Interviewer: How does a nanobody grip a surface where methionines and an aromatic ring lie among charged side chains? That is the problem posed by this site on GlcV, the ATP-binding protein of a glucose importer.

The target: MENMIEVKELTKYYNGLAAVDHINVEVEEGEVFGFLGPNGAGKTTTVRILTGIIKPSSGKANIMGFDIQRDPIKAKQMMGIVPELSNAYTELSAWNNLQFMAELYGVPKKDAKQRAEELLMKFDLYGRKDHKVSTFSKGMKQKLIIAMSLMNDPEILFLDEPTSGLDVQSARLIRDTVLDLHKVGKTIFLTTHYMEEANQLCDKIAIINHGKIAAIDAPEKLKNENRRAGMGGG

The starting nanobody: QVQLQESGGGLVQPGGSLRLSCAASGFLFWSFIIRWYRQAPGEEREFVAFISVGFGPSNYADSVKGRFTISRDNGKNTLYLQMNSLKPEDTAVYFCVARGFTSPPSWGQGTQVTVSS

Backbone model:
Amino acid sequence: MENMIEVKELTKYYNGLAAVDHINVEVEEGEVFGFLGPNGAGKTTTVRILTGIIKPSSGKANIMGFDIQRDPIKAKQMMGIVPELSNAYTELSAWNNLQFMAELYGVPKKDAKQRAEELLMKFDLYGRKDHKVSTFSKGMKQKLIIAMSLMNDPEILFLDEPTSGLDVQSARLIRDTVLDLHKVGKTIFLTTHYMEEANQLCDKIAIINHGKIAAIDAPEKLKNENRRAGMGGG
Amino acid sequence: QVQLQESGGGLVQPGGSLRLSCAASGFLFWSFIIRWYRQAPGEEREFVAFISVGFGPSNYADSVKGRFTISRDNGKNTLYLQMNSLKPEDTAVYFCVARGFTSPPSWGQGTQVTVSS
Repeated sequence: MENMIEVKELTKYYNGLAAVDHINVEVEEGEVFGFLGPNGAGKTTTVRILTGIIKPSSGKANIMGFDIQRDPIKAKQMMGIVPELSNAYTELSAWNNLQFMAELYGVPKKDAKQRAEELLMKFDLYGRKDHKVSTFSKGMKQKLIIAMSLMNDPEILFLDEPTSGLDVQSARLIRDTVLDLHKVGKTIFLTTHYMEEANQLCDKIAIINHGKIAAIDAPEKLKNENRRAGMGGG
Repeated sequence: QVQLQESGGGLVQPGGSLRLSCAASGFLFWSFIIRWYRQAPGEEREFVAFISVGFGPSNYADSVKGRFTISRDNGKNTLYLQMNSLKPEDTAVYFCVARGFTSPPSWGQGTQVTVSS
């Protein structure tokens, strides 16, 4: 085994409407898992449940074997979280943003310096480490936000619509960053409404609509099933 | 990248105990998430236990819960896996693995544990 995320019959009602409707998901170590669907399909609600922002109506979820309702603090300690609407402290330098996050996570100063150096180099931000974030492009700012979420060295990185609102060039930089994290073995749960992004980044994709998972498989298998079904059904 | 070396394996009777060590060099040990895996002949590697960085928690595979305890000694840059109430099915090569921060995971060479009556 190495299911780092296990979701069983997870359900969330709002005013009698199932925003998430009995979903089942497993994410393996080192896997980039994608939740693909239109806005309002249940993607953000699922992330908010898994990261402990809201409680499910029913069902269960484990993060690294910790139940999100019984052991919420332990489960949260396994996570780095980049919500869709996230920001850095724009009046601080990139370096100081990272050191501040390390202090919040309780990371010792020597380790915090080493991690910040590694992340800034990995993300091509080292040359601007002492510049205020207010001078950063949207893409640079988003890369820094991802780096900030990594300062506690999480087991799982949750990225809710990580390229939303970015221009084409900035979105490409973020996708390259996700690919680089994948190459070093990070486990990533991301959401997107762009099929091409999910196809490019993910090892496994769940297609969600109206709170239900319609399909879950490797991107290439989902493409091949659509082609075969179209030909065979025709 | 961190260097890992396991030790403490050996032959033990059922019901016995062993303590495995995983010595780390190249970094402050407590800044890495370390996992123990095991692999019996002809089988896939199996997760055994992990210990988080800092004040974070540890957890275990169901097959070893209550019998195995993971701990660390920051002064010696060493991780321990205390294995009690050993069973023949615990026979395997045990590996410690440091999950990389911005680099691929580092694996130790492994230490053999044999539990036989």

Designer: It must cover the greasy parts while giving nearby polar groups partners. All structures and binding outcomes here are computed, and none is measured. Numbering runs sequentially along each chain, without an antibody scheme.

Interviewer: Does N59P, in CDR2, compromise recognition of the target?

Designer: Yes, predicted recognition suffers badly. The binder's Asn59 hydrogen-bonds to the backbone of target Met64 and rests against target Phe66. Proline cannot donate a hydrogen bond and constrains the backbone, which may be why no reliable binding position emerges.

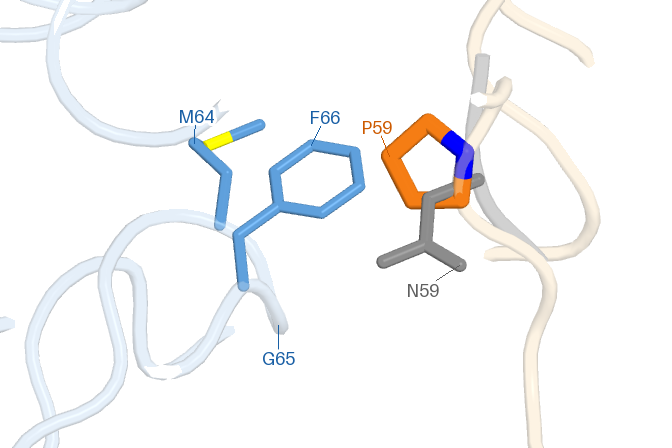
N59P laid onto the earlier pose near Met64 and Phe66, with the old side chain gray, the new one orange and target residues blue. Only one of the repeated predictions is pictured each time, with dashes for its possible hydrogen bonds; the description keeps to bonds found in a majority of the models.

Interviewer: Does F29N+F32N, in CDR1, bind more strongly than the baseline?

Designer: Yes, stronger binding is predicted, making this the new baseline. Neither phenylalanine has a steady contact, whereas Asn29 hydrogen-bonds to target Gln114 and Glu118, and Asn32 to target Asp153. The binder's Ile33 also reaches target Met78, though CDR3 loses backbone bonds to target Lys186. Amides plausibly suit these polar neighbors, but their contributions aren't separated here.

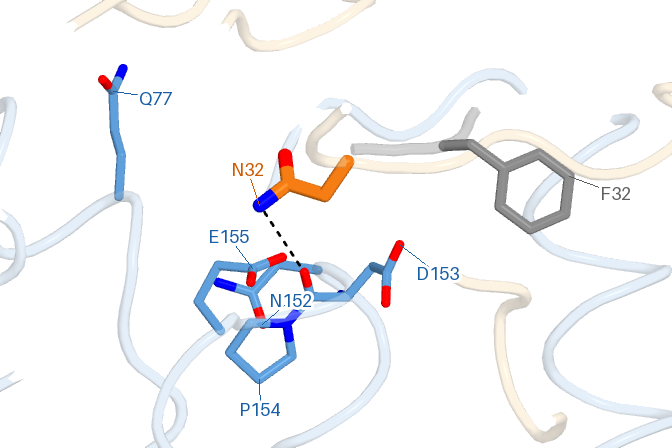
F32N beside target Asn152, Asp153 and Glu155.

Interviewer: Does S103W, in CDR3, leave binding unchanged?

Designer: No, modelled binding goes down. Tryptophan only grazes target Val184, as serine does. The binder's Trp30 and Arg99 gain contacts, but its Phe101 loses target Leu150, so the bulk may disturb the loop.

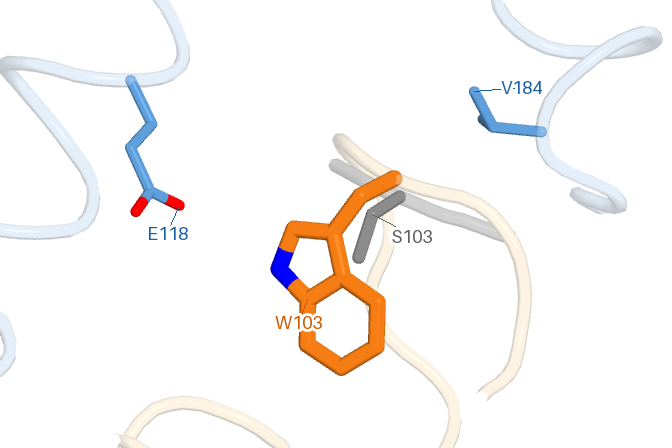
S103W near target Glu118 and Val184.

Interviewer: Summarise the consequence of S58Y+N59A.

Designer: Greatly reduced binding is expected. Tyr58 skims target Phe66 just as serine does, while Ala59 gives up both the bond to target Met64 and the Phe66 contact. I suspect the missing amide, though the replacements come together.

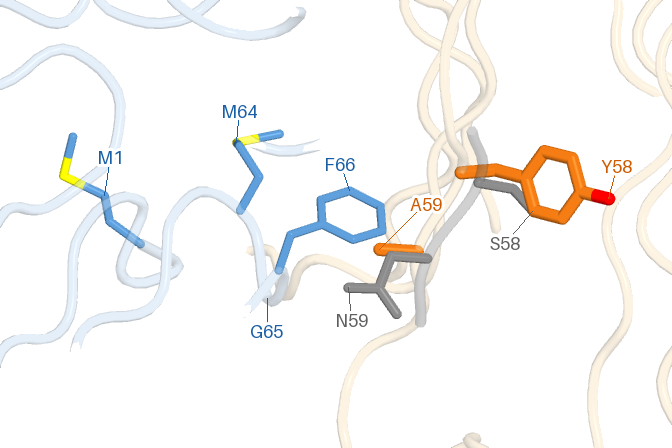
S58Y+N59A near target Met64, Gly65 and Phe66.

Interviewer: If the baseline acquires G56L, which way does binding move?

Designer: Downward, by the prediction. Leucine lies against target Gln77, which glycine hardly reaches, so contacts don't explain the decline. CDR2 may need glycine's backbone freedom.

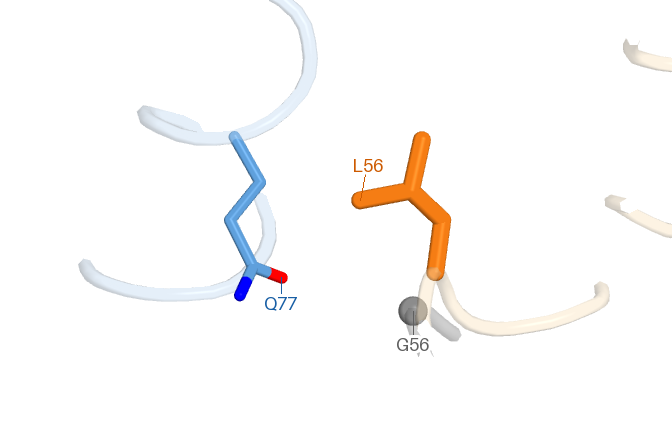
G56L beside target Gln77.

Interviewer: Does R99L, in CDR3, compromise recognition?

Designer: Yes, severely in the model. The baseline's Arg99 forms a salt bridge with target Glu29 and a hydrogen bond to the backbone of target Gly185. Leucine can make neither, and the variant has no dependable pose. This acidic neighborhood probably favors a positive charge.

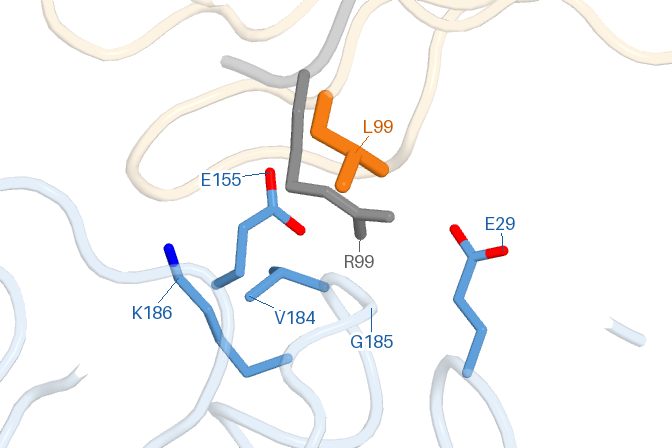
R99L among target Glu29, Glu155, Gly185 and Lys186.

Interviewer: Does P57T, in CDR2, bring stronger binding than the baseline?

Designer: Yes, computed binding strengthens, and it is carried forward. Threonine keeps proline's contacts with target Phe66, Lys74 and Met78 and adds a hydrogen bond to target Gln77. A methyl beside a hydroxyl seems to suit this border between greasy and polar surface, although CDR1 and CDR3 contacts also shift.

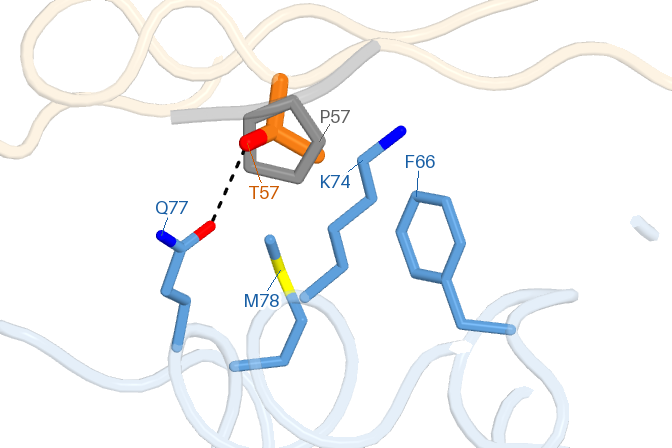
P57T against target Phe66, Lys74, Gln77 and Met78.

Interviewer: Is binding unchanged by T57W+R99E?

Designer: No, predicted binding falls sharply, with no trustworthy pose. Tryptophan replaces the compact Thr57 and its bond to target Gln77. Glutamate reverses the charge of Arg99, which in this baseline pairs with target Glu155. Crowding, repulsion or both could be responsible.

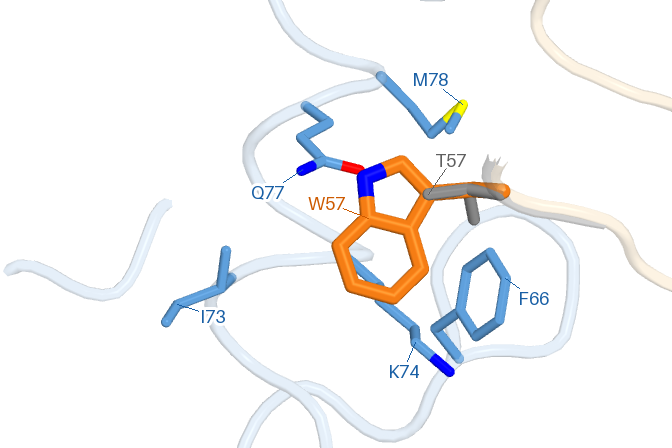
T57W laid onto the earlier pose near target Phe66, Lys74, Gln77 and Met78.

Interviewer: What is the consequence of L28T+F55Y+T102L, one replacement in each CDR?

Designer: Enhanced binding is predicted, and all three join the baseline. Thr28 brushes target Gln114, where leucine has no steady partner, and Tyr55 keeps phenylalanine's contact with target Gln77. Leu102 settles against target Leu119 and Lys122, while threonine only skirts that helix. Burying leucine against leucine and a lysine's hydrocarbon stem could outweigh a few lost CDR1 contacts, but no variant isolates it.

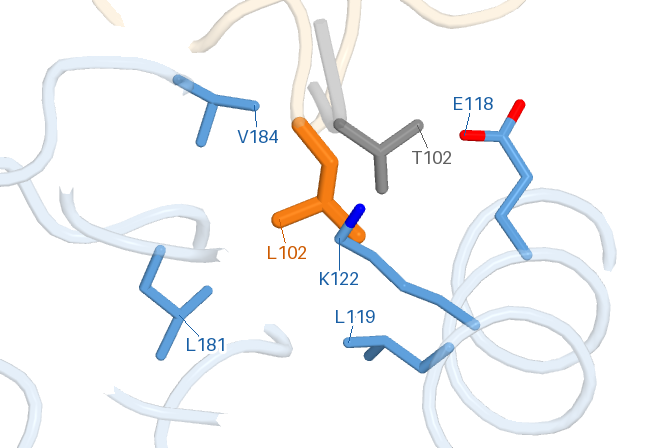
T102L near target Glu118, Leu119, Lys122 and Val184.

Interviewer: Suppose the baseline acquires I33V+R99K. Where does binding go?

Designer: Probably nowhere; the prediction is about flat, so the baseline stands. The shorter Val33 keeps target Glu155 but loses target Met78. Lys99 sits near the like-charged target Lys186, as arginine now does. Neither shows a steady salt bridge here, so their shared charge may count for more than any particular pairing.

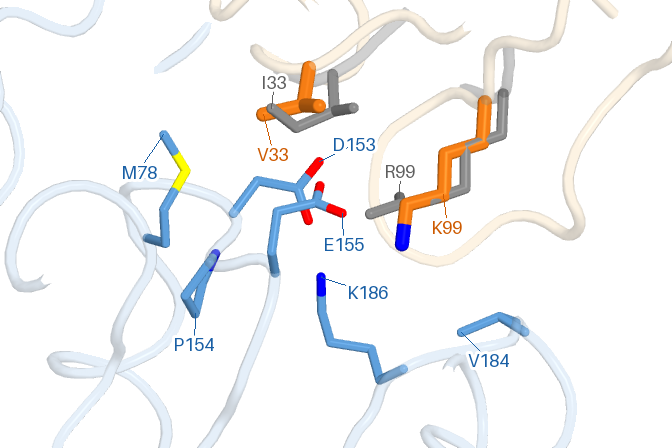
I33V+R99K near target Met78, Asp153, Glu155 and Lys186.

Interviewer: Does I33L compromise recognition?

Designer: No, modelled recognition is essentially unaffected, and Ile33 stays. Leucine meets the same target residues, Met78 and Glu155. This CDR1 position appears to accept several aliphatic shapes.

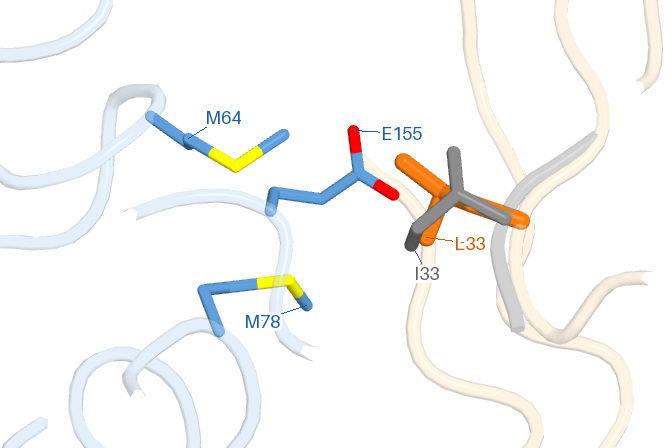
I33L near target Met64, Met78 and Glu155.

Interviewer: Does the reversion N29F bind more strongly than the baseline?

Designer: No, predicted binding roughly matches it, and Asn29 remains. By now asparagine merely leans on target Gln114, and phenylalanine makes no lasting contact. That points toward Asn32 as the more useful half of the earlier pair, although the background has changed since.

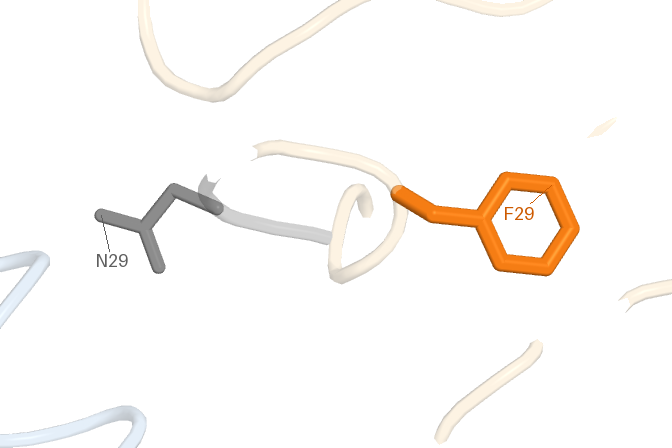
N29F with the old binder laid onto the new pose and no target residue close enough to draw.

Interviewer: Does S52H, in CDR2, leave binding unchanged?

Designer: Yes, about unchanged in the calculation, so it isn't adopted. Histidine reaches target Met78, where serine has no steady contact, and the binder's Asn32 gains a hydrogen bond to target Arg115. The contacts don't explain why these additions bring no benefit.

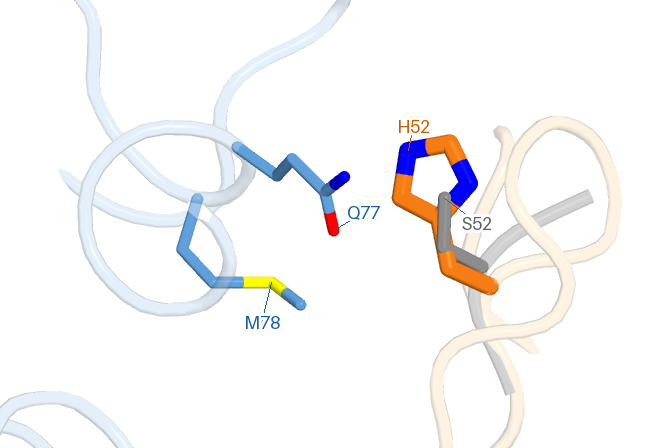
S52H beside target Gln77 and Met78.

Interviewer: Sum up the effect of F50Y+S52R+N59T, all in CDR2.

Designer: Much weaker binding is predicted. Tyr50 keeps target Met64 and Met78 but loses target Phe66. Arg52 adds contact with Met78 and bonds to the backbone of target Asn152 and Asp153. Thr59 loses the Met64 hydrogen bond and scarcely reaches Phe66. A loosened hold on that loop is a plausible cause, though no single replacement can be blamed.

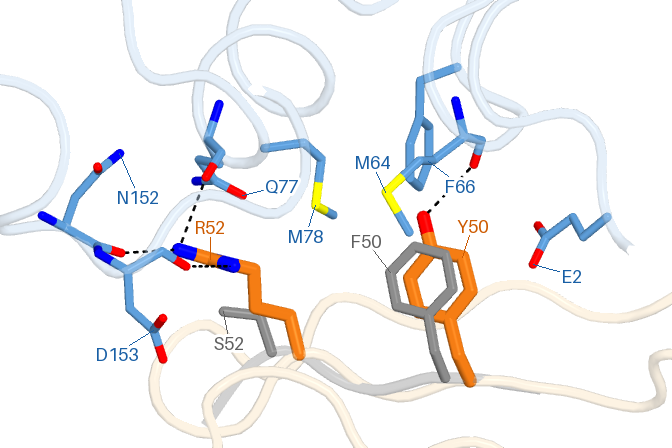
F50Y+S52R near target Met64, Phe66, Met78, Asn152 and Asp153.

Interviewer: With N29V in the baseline, which way would binding move?

Designer: Hardly at all, the model suggests, and the baseline holds. Valine keeps the contact with target Gln114 and adds target Arg115. With amide, aromatic and aliphatic side chains faring alike, binder position 29 looks permissive.

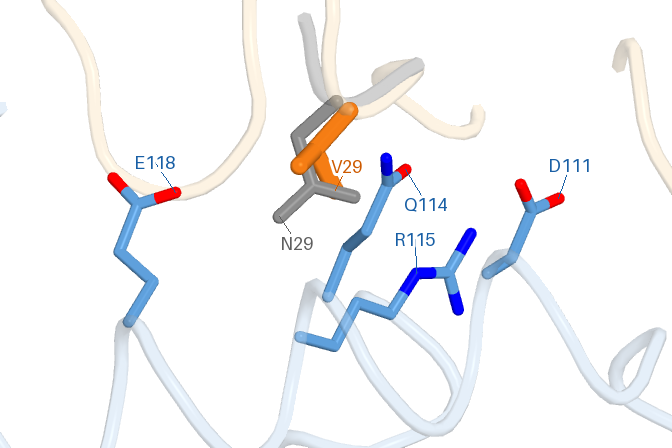
N29V near target Gln114, Arg115 and Glu118.

Interviewer: Does T57G+S58N+N59P compromise recognition?

Designer: Yes, predicted recognition is far poorer. Gly57 surrenders all of threonine's contacts, Asn58 just skims target Lys74, and Pro59 touches target Phe66 without bonding to target Met64. The pose shifts, and the binder's Tyr37 and Phe50 lose target Glu29 and Met64 respectively. New CDR2 bonds to target Gln77 apparently cannot compensate.

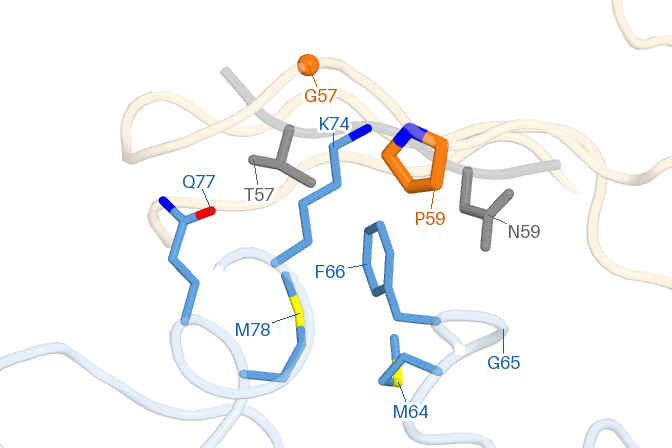
T57G+N59P near target Met64, Phe66, Lys74, Gln77 and Met78.

Interviewer: Which design comes out best overall?

Designer: The one carrying L28T+F29N+F32N+F55Y+P57T+T102L. Its predicted binding is far better than the start's, and its interface is modelled with confidence.

Its sequence: QVQLQESGGGLVQPGGSLRLSCAASGFTNWSNIIRWYRQAPGEEREFVAFISVGYGTSNYADSVKGRFTISRDNGKNTLYLQMNSLKPEDTAVYFCVARGFLSPPSWGQGTQVTVSS

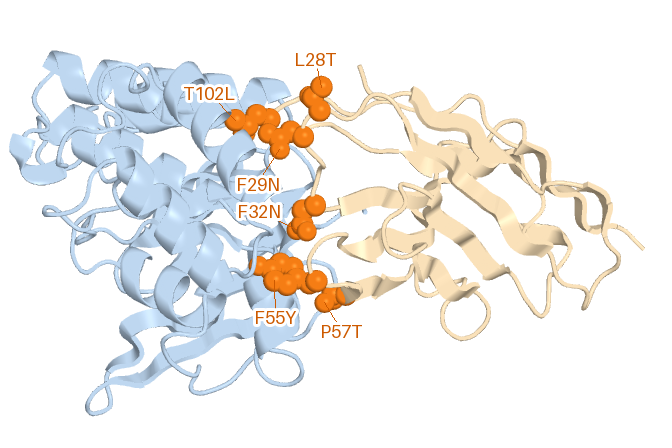
The final complex, with the target pale blue, the binder pale orange and side chains that differ from the start as orange spheres.

Interviewer: What does this target want from a binder?

Designer: The predictions favor a close CDR2 fit over target Met64, Phe66 and Met78: aromatic Phe50, compact Thr57 bonding to target Gln77, and Asn59 bonding to the Met64 backbone. In CDR3 they favor a positive side chain at 99, with hydrophobic Phe101 and Leu102 against the helix bearing target Leu119. The binder's Asn32 meets target Asp153, while Arg35 and Tyr37 engage target Glu29, though those two are never varied. Binder position 29 is flexible, and 33 accepts aliphatic alternatives.

They argue against replacing Asn59, since every variant that does so fares far worse, and against removing the positive charge at 99 or adding bulk at 56 or 103. Extra contacts alone do not ensure better predicted binding.